Nanobody substitutions at the surface of a Morganella DUF551 domain

A tryptophan on one strand of the target, flanked by aliphatic side chains and close to several acidic residues, marked the site examined here. The target was a DUF551 domain-containing protein from Morganella, possibly a single domain of it, and the binder was a 118-residue nanobody. All structures and outcomes were computed, and none was measured in an experiment.

Target sequence: MQNRISHIEPQRDEYGFWSHPEIPAMEAPDEVKAWLNENNLEYGRTNLEDDLNSDDPAWVAYFENGNPDCSLWQPTPPAGDGWIMAWITDTDDGPACVWVRYKD

Starting nanobody: QVQLQESGGGLVQAGGSLRLSCAASGTIVSLSTSGWYRQAPGKEREFVATIYRLGGTKYADSVKGRFTISRDNAKNTVYLQMNSLKPEDTAVYYCAVADADPLPAYYWGQGTQVTVSS

Predicted structure:
């Protein structure tokens, strides 16, 4: 079991991606799912494509202009309280923010 | 799932060059984020380079200016061009391709040995 994860301000790289420093590096999808379960965490996900209107400058820059830099995007947390930003990551569907929350 | 095969390693003198390749096969996935890591004997695996879906690149300070990551999407292949090689670059080099759904984790190759002699 890990110490409780802190809410911290992301230190995004020059393309706007980030990994929470208190979350251990995990090499396989099943390891990440096991880690969530062991720490009594649930997750949520926000995709840039769905989070912003298609005329938003950050949306246009990434999806229309092919700019790899998503730093203008400020991901919206999922509904409810207690969400901690865990990753801002690149995916097949564009940039995504993964959030974690302790279960009640 | 995704299977990764590295190639292009070998023995080279300091100052030389090598080009590593990583071919992805199996379930077809877009190579949204790919990277190279390396591990020298008795050390932890360390980051070398990343290429993002839209072509942005990031490098470890120790290789910046000497190594170049690139990708050929038509061949599902990621490359690492390594120039001005040093004995300190000696390691097993692993390619990694991001898992697209839903959590960030990498599929890893088996590795290719790079040995740089002085």
């Amino acid at each position: 079991m890990q110490n409780r994860i802190s809410h911290i301000e992301p230190q995004r790289d020059e393309y706007g991606f980030w990994s929470h420093p208190e979350i251990p590096a995990m090499e396989a999808p099943d390891e990440v799912k096991a880690w969530l379960n062991e720490n009594n965490l649930e997750y949520g996900r926000t995709n840039l494509e769905d989070d912003l209107n298609s005329d938003d400058p950050a949306w246009v820059a990434y999806f229309e202009n092919g700019n790899p830099d998503c730093s203008l995007w400020q991901p919206t947390p999922p509904a409810g309280d207690g969400w901690i930003m865990a990753w801002i990551t690149d995916t097949d569907d564009g940039p995504a923010c993964v959030w974690v929350r302790y279960k009640d | 799932q995704v299977q990764l095969q590295e190639s292009g390693g070998g023995l080279v003198q300091a100052g030389g060059s090598l080009r590593l390749s990583c071919a992805a096969s199996g379930t077809i996935v877009s190579l949204s984020t790919s990277g190279w890591y390396r591990q020298a004997p008795g050390k932890e695996r360390e980051f070398v380079a990343t290429i993002y879906r839209l072509g942005g690149t990031k490098y470890a300070d120790s290789v910046k200016g000497r190594f170049t990551i690139s990708r050929d999407n038509a061949k599902n292949t990621v490359y690492l061009q390594m120039n001005s090689l040093k004995p300190e670059d000696t390691a097993v080099y692993y390619c990694a391709v991001a898992d697209a759904d839903p959590l960030p984790a990498y599929y890893w190759g088996q590795g290719t040995q790079v040995t740089v002699s002085s």

Residues were numbered sequentially along each chain, without an antibody numbering scheme. In the starting model, the binder's CDR3 loop lay across target W87 and its hydrophobic neighbors, while CDR1 and CDR2 faced target D13, Y15, D90 and D92. Each trial altered the binder and was compared with the reference, the best design up to that point.

Trial 1. Substitution of G to A at position 56 reduced predicted binding. This CDR2 glycine had only grazed target Y15 and P68, yet the alanine variant could not be placed on the target with confidence. The position may have had little room for a methyl group, or the loop may have needed a backbone conformation that glycine adopts most easily. The starting design remained the reference.

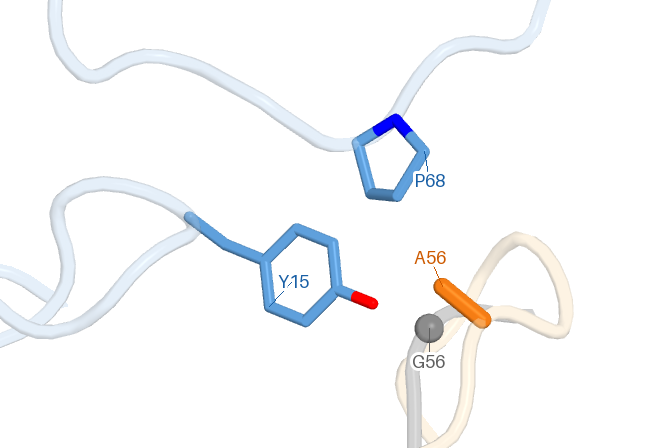
G to A at binder position 56 near target Y15 and P68, with the old side chain in gray, the new one in orange and target residues in blue. Each close-up shows one of several predicted models, with close polar atoms joined by dashes; only those that persist from model to model count as bonds in the text.

Trial 2. Y to F at position 52, combined with A to G at position 105, greatly reduced predicted binding. In CDR2, Y52 had hydrogen-bonded to target D13 and rested against Y15, F17 and D90; in CDR3, A105 had touched target A28 and P29. The substitutions removed a hydroxyl and a methyl group, respectively, and no reliable binding pose emerged. This trial could not separate their effects, and neither was kept.

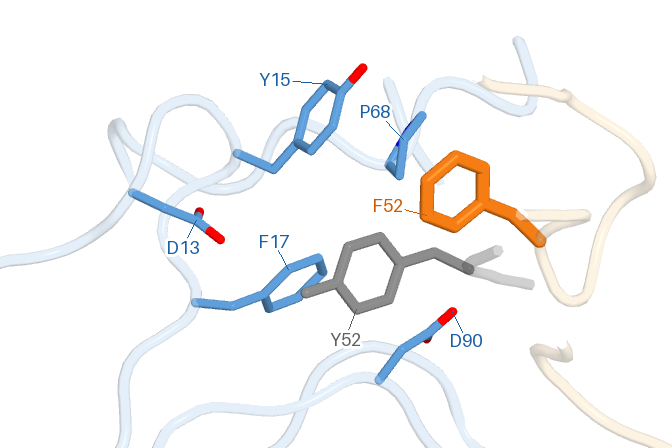
Y to F at binder position 52, with target D13, Y15, F17, P68 and D90.

Trial 3. Predicted binding improved with L to H at position 31 and T to Y at position 33, both in CDR1. L31 had made no consistent contact, whereas H31 lay against target D92 and formed a main-chain hydrogen bond with it. Y33 exchanged the threonine's hydrogen bond to target D90 for packing against that residue. Nearby, binder S32 gained a hydrogen bond to the D90 backbone and K58 drew against D13, while S32 lost contact with T91 and R53 with D92. The larger rings may have covered this acidic edge more fully. The pair was carried forward as the new reference.

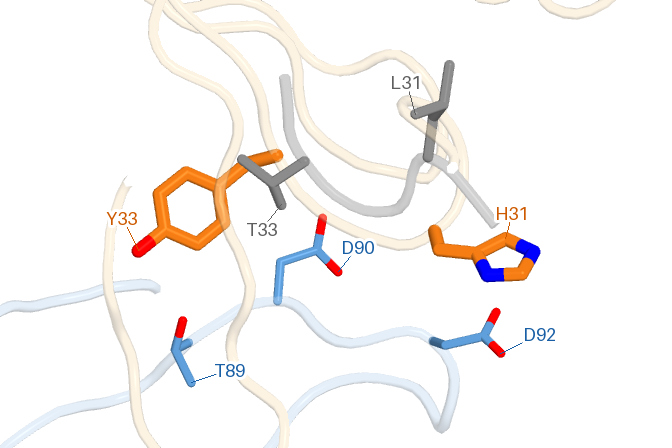
L to H at binder position 31 and T to Y at position 33, with target T89, D90 and D92.

Trial 4. With Y to E at position 52, predicted binding was sharply reduced, and the reference was retained. The variant had no dependable pose. Glutamate removed the ring that had met target Y15 and F17, and it would have brought a negative charge close to D13 and D90, where repulsion was likely.

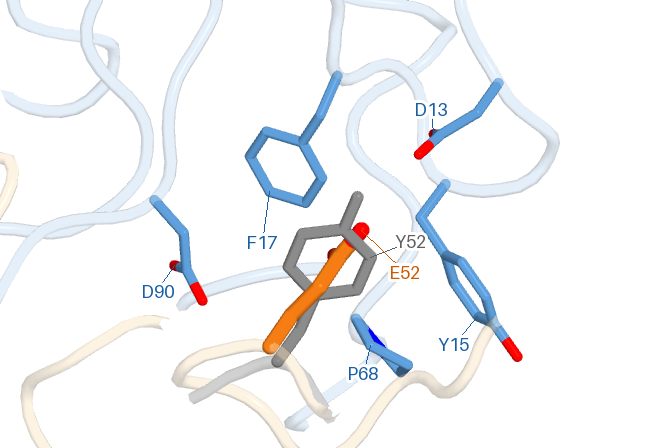
Y to E at binder position 52, laid onto the earlier design's pose, with target D13, Y15, F17, P68 and D90.

Trial 5. Substitution of A to V at position 98 in CDR3 greatly improved predicted binding and gave a new reference. Neither residue made steady contact with the target, so direct contacts did not explain the gain. Elsewhere, binder R53 shifted its packing from target Y62 to D92, binder Y106 came against A25, and binder Y107 moved off P29. The branched valine may have supported the loop from within the nanobody.

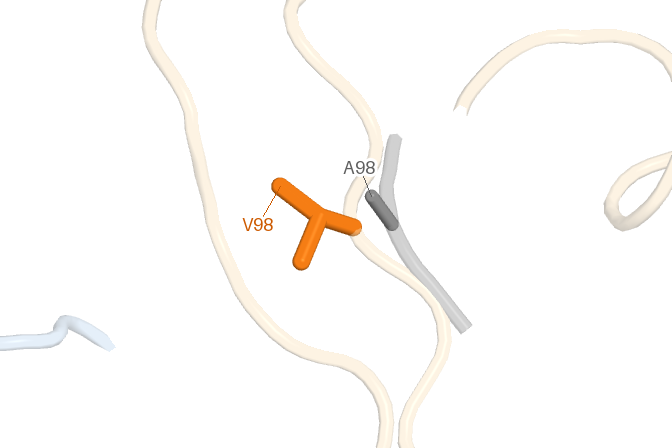
A to V at binder position 98, with no target residue close enough to be drawn.

Trial 6. Y to R at position 52 caused a large reduction in predicted binding and was discarded. No convincing pose was found, although a positive charge might have seemed suited to target D13 and D90. Charge complementarity apparently could not replace a rigid ring that lay against target Y15 and F17 while presenting a hydroxyl to D13.

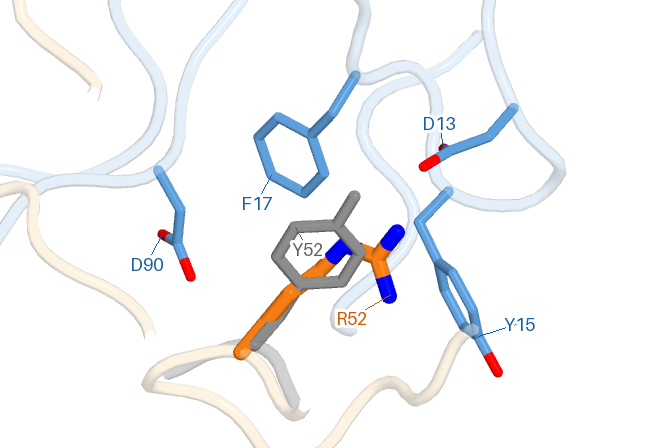
Y to R at binder position 52, laid onto the earlier design's pose, with target D13, Y15, F17 and D90.

Trial 7. Reverting H to L at position 31 left predicted binding essentially unchanged. The histidine's contact with target D92 disappeared, but binder S30 and S32 gained hydrogen bonds to D92, and R53 gained one to its backbone. These neighbors may have compensated. The result suggested that Y33 had contributed more than H31 in trial 3, although V98 had since been added to the binder. The reference kept H31.

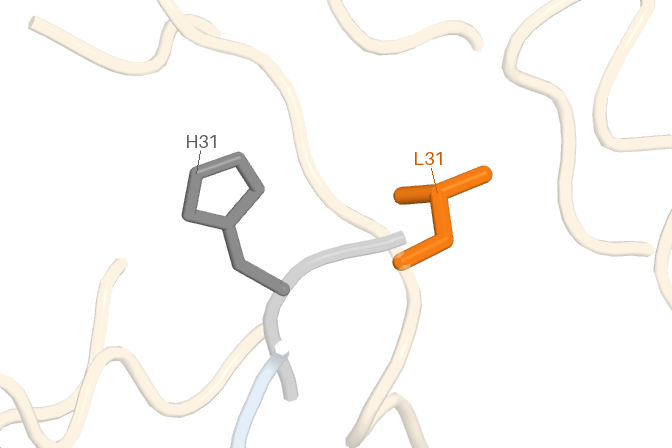
H to L at binder position 31, with the old binder laid onto the new pose and no target residue close enough to be drawn.

Trial 8. Predicted binding was strongly reduced by R to K at position 53 together with P to S at position 102. In CDR2, K53 kept the main-chain hydrogen bond to target D90, lay against D90 and D92, and formed a salt bridge with D92. However, it lacked the arginine's hydrogen bonds to Y62 and the T91 backbone. In CDR3, S102 still touched target Y43 but lost the main-chain hydrogen bond to R45.

The rest of CDR3 also shifted: binder L103 left target Y43 and reached M26 and V100, binder P104 left T89, and binder V98 met W87. The new contacts evidently did not offset the losses, and the pair was rejected.

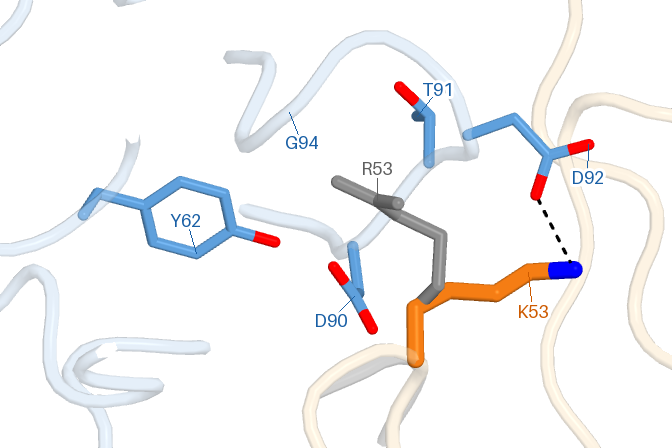
R to K at binder position 53, with target Y62, D90, T91, D92 and G94.

Trial 9. Y to F at position 52, now made alone, greatly reduced predicted binding. The variant again lacked a trustworthy pose and was not kept. Because phenylalanine preserved the ring, the result pointed to the hydroxyl and its hydrogen bond to target D13. This loss could have been sufficient to explain trial 2, leaving the effect of glycine at binder position 105 unknown.

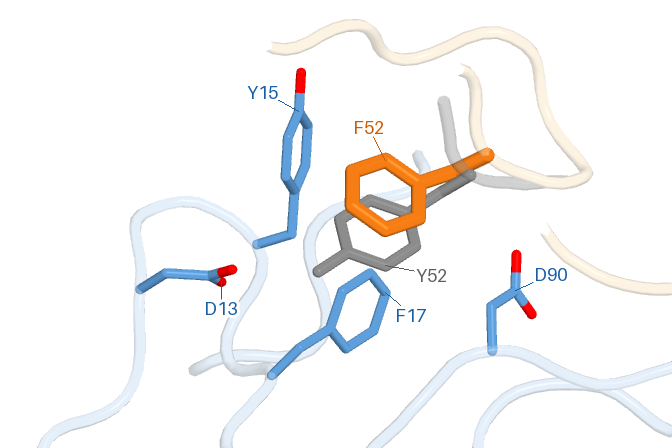
Y to F at binder position 52, with target D13, Y15, F17 and D90.

Trial 10. After Y to H at position 106, predicted binding was reduced. This CDR3 tyrosine had rested on target A25 and paired its main chain with those of M26 and A28. Histidine preserved the A25 and M26 interactions but lost the bond to A28. The smaller, more polar ring may have held the backbone less well in register, and the reference kept Y106.

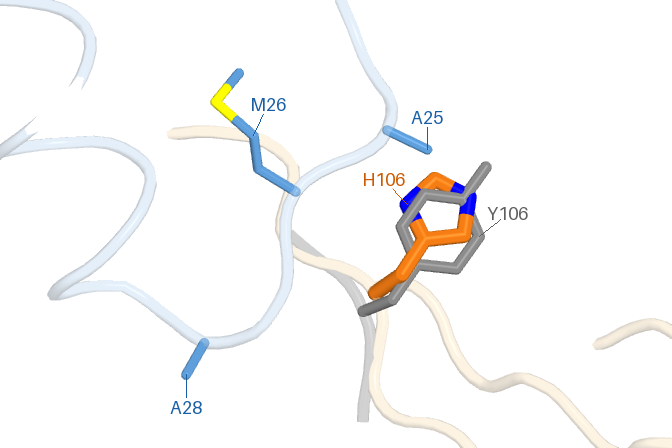
Y to H at binder position 106, with target A25, M26 and A28.

Trial 11. On its own, P to S at position 102 reduced predicted binding and was dropped. As in trial 8, contact with target Y43 persisted while the main-chain hydrogen bond to R45 was lost. The proline ring probably constrained the loop in a shape that favored this bond. The reduction was smaller than in trial 8, suggesting that K53 had added a penalty there.

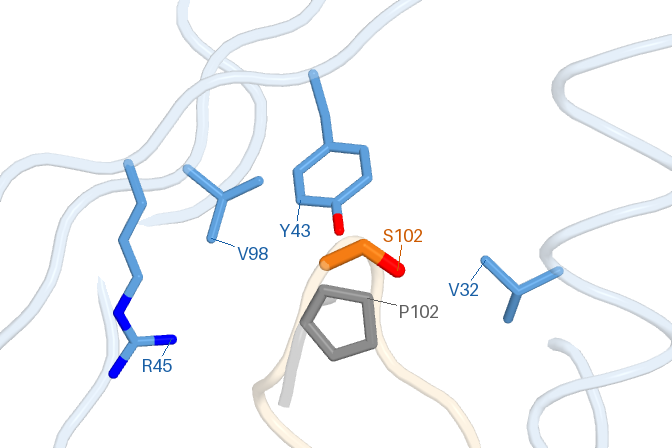
P to S at binder position 102, with target V32, Y43, R45 and V98.

Trial 12. A large reduction in predicted binding followed L to F at position 103 with Y to K at position 106, both in CDR3. L103 had occupied a hydrophobic pocket lined by target V32, W35, L36, Y43, W87 and V98, and Y106 had lain along target A25, M26 and A28. The variant's position on the target was uncertain. Phenylalanine may have crowded the pocket, or lysine may have replaced the tyrosine ring poorly, but the effects were not separated. The reference stood.

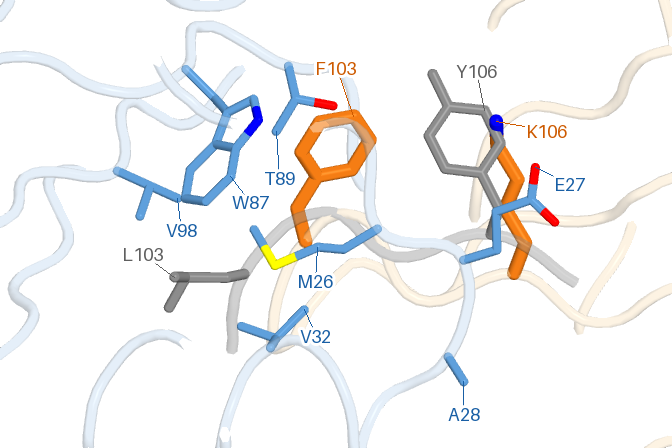
L to F at binder position 103 and Y to K at position 106, with target M26, E27, A28, V32, W87, T89 and V98.

Trial 13. Y to F at position 107 reduced predicted binding and was not adopted. The CDR3 tyrosine had sat against target A28, whereas phenylalanine only brushed P29. No hydrogen bond to the target had been seen for the hydroxyl, so it may have helped indirectly by orienting the ring.

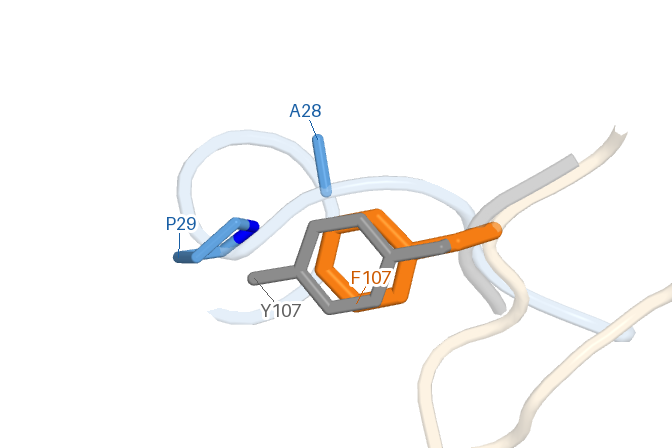
Y to F at binder position 107, with target A28 and P29.

Trial 14. Predicted binding was greatly reduced by G to P at position 56, and the reference was retained. Proline made fuller contact with target Y15 and P68 than glycine had. However, binder R53 and T57 lost their main-chain hydrogen bonds to target D90 and Y15, respectively, and binder P104 lost contact with T89. Together with trial 1, this suggested that CDR2 needed the small size or conformational freedom of glycine to seat properly.

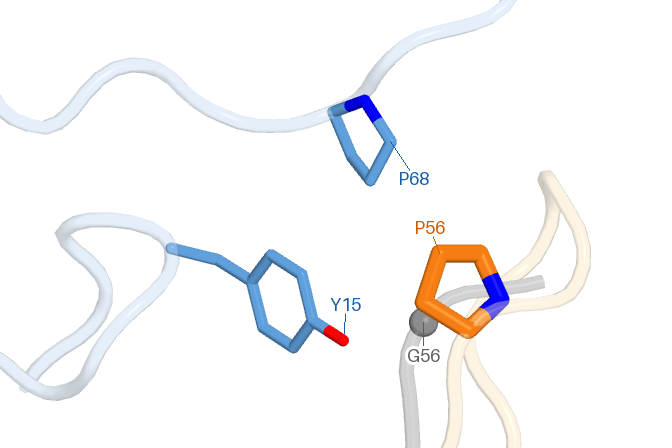
G to P at binder position 56, with target Y15 and P68.

Trial 15. Substitution of L to M at position 54 in CDR2 reduced predicted binding. Both side chains met target Y62, G66 and P68, so the contacts offered no clear explanation. Compact, branched leucine may have fitted this patch better than the more flexible methionine, and it stayed in the reference.

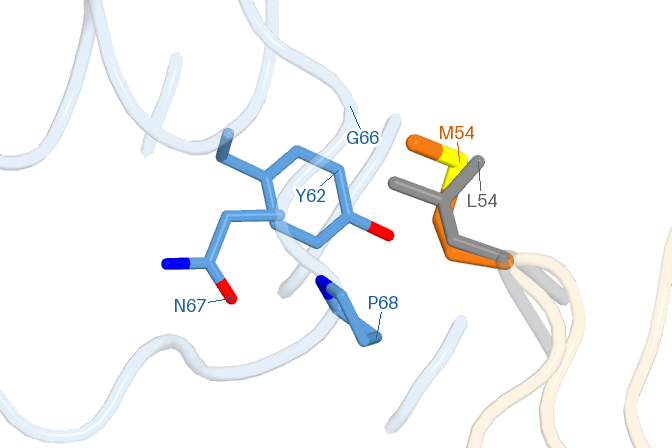
L to M at binder position 54, with target Y62, G66, N67 and P68.

Trial 16. With K to L at position 58 in CDR2, predicted binding improved. Leucine gave up the lysine's salt bridge with target D13 but stayed against that residue and also reached E14. Binder R53 gained packing against target D90 and T91. Salt bridges near solvent often contribute little once desolvation is paid for, so the added surface contact may have been worth more. This variant became the reference.

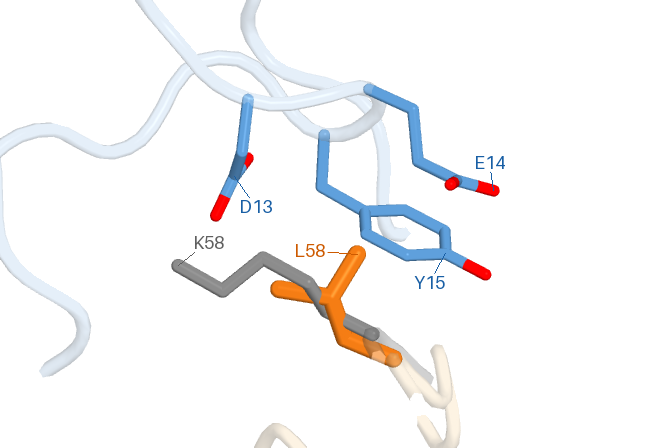
K to L at binder position 58, with target D13, E14 and Y15.

Trial 17. L to H at position 54, paired with Y to I at position 107, sharply reduced predicted binding. H54 kept the leucine's contacts with target Y62, G66 and P68, added N67, and hydrogen-bonded to the Y62 backbone. I107 lost the tyrosine's contact with target A28 and made no lasting replacement. Binder Y106 also lost its main-chain bond to A28, and binder P102 left Y43. Loosening of CDR3 was a plausible cause, but both positions had been sensitive in earlier trials and either could have contributed. Neither substitution was kept.

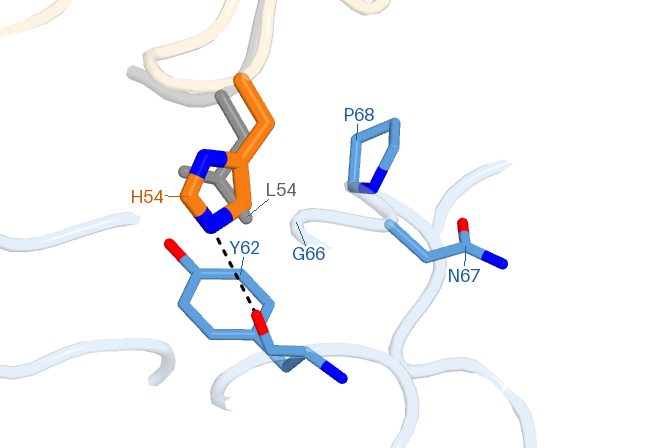
L to H at binder position 54, with target Y62, G66, N67 and P68.

The best design overall was that of trial 16, which carried H31, Y33, L58 and V98. Its predicted binding was greatly improved over the starting design, and its interface was modelled with confidence.

Final nanobody: QVQLQESGGGLVQAGGSLRLSCAASGTIVSHSYSGWYRQAPGKEREFVATIYRLGGTLYADSVKGRFTISRDNAKNTVYLQMNSLKPEDTAVYYCAVVDADPLPAYYWGQGTQVTVSS

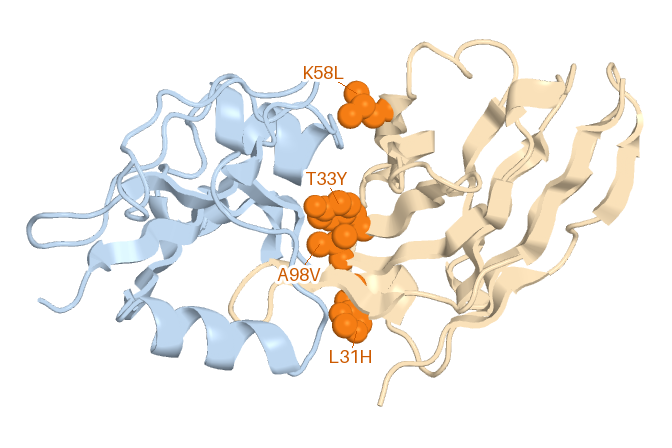
The final complex, with the target in pale blue, the binder in pale orange and the side chains that differ from the start as orange spheres.

On the acidic side of this target, the predictions favored tyrosine at binder position 52, with its ring against target Y15 and F17 and its hydroxyl bonded to D13. They also favored glycine at position 56, leucine at 54 against target Y62, G66 and P68, and probably arginine at 53 along target D90 to D92. Packing appeared preferable to a polar bond at binder position 58, where leucine met target D13 and E14, and probably at 33, where tyrosine met D90. Position 31 accepted either histidine or leucine.

On the hydrophobic side, the favored CDR3 placed L103 and P104 against target W87 and its neighbors, with proline at 102 beside target Y43 and tyrosines at 106 and 107 along target A25 to A28. Valine at binder position 98 was strongly preferred to alanine despite making no steady target contact. The predictions argued against replacing binder Y52, even with phenylalanine, against adding a side chain at position 56, and against substitutions that gained local contacts while disturbing the main-chain hydrogen bonds to target Y15, A28, R45 or D90.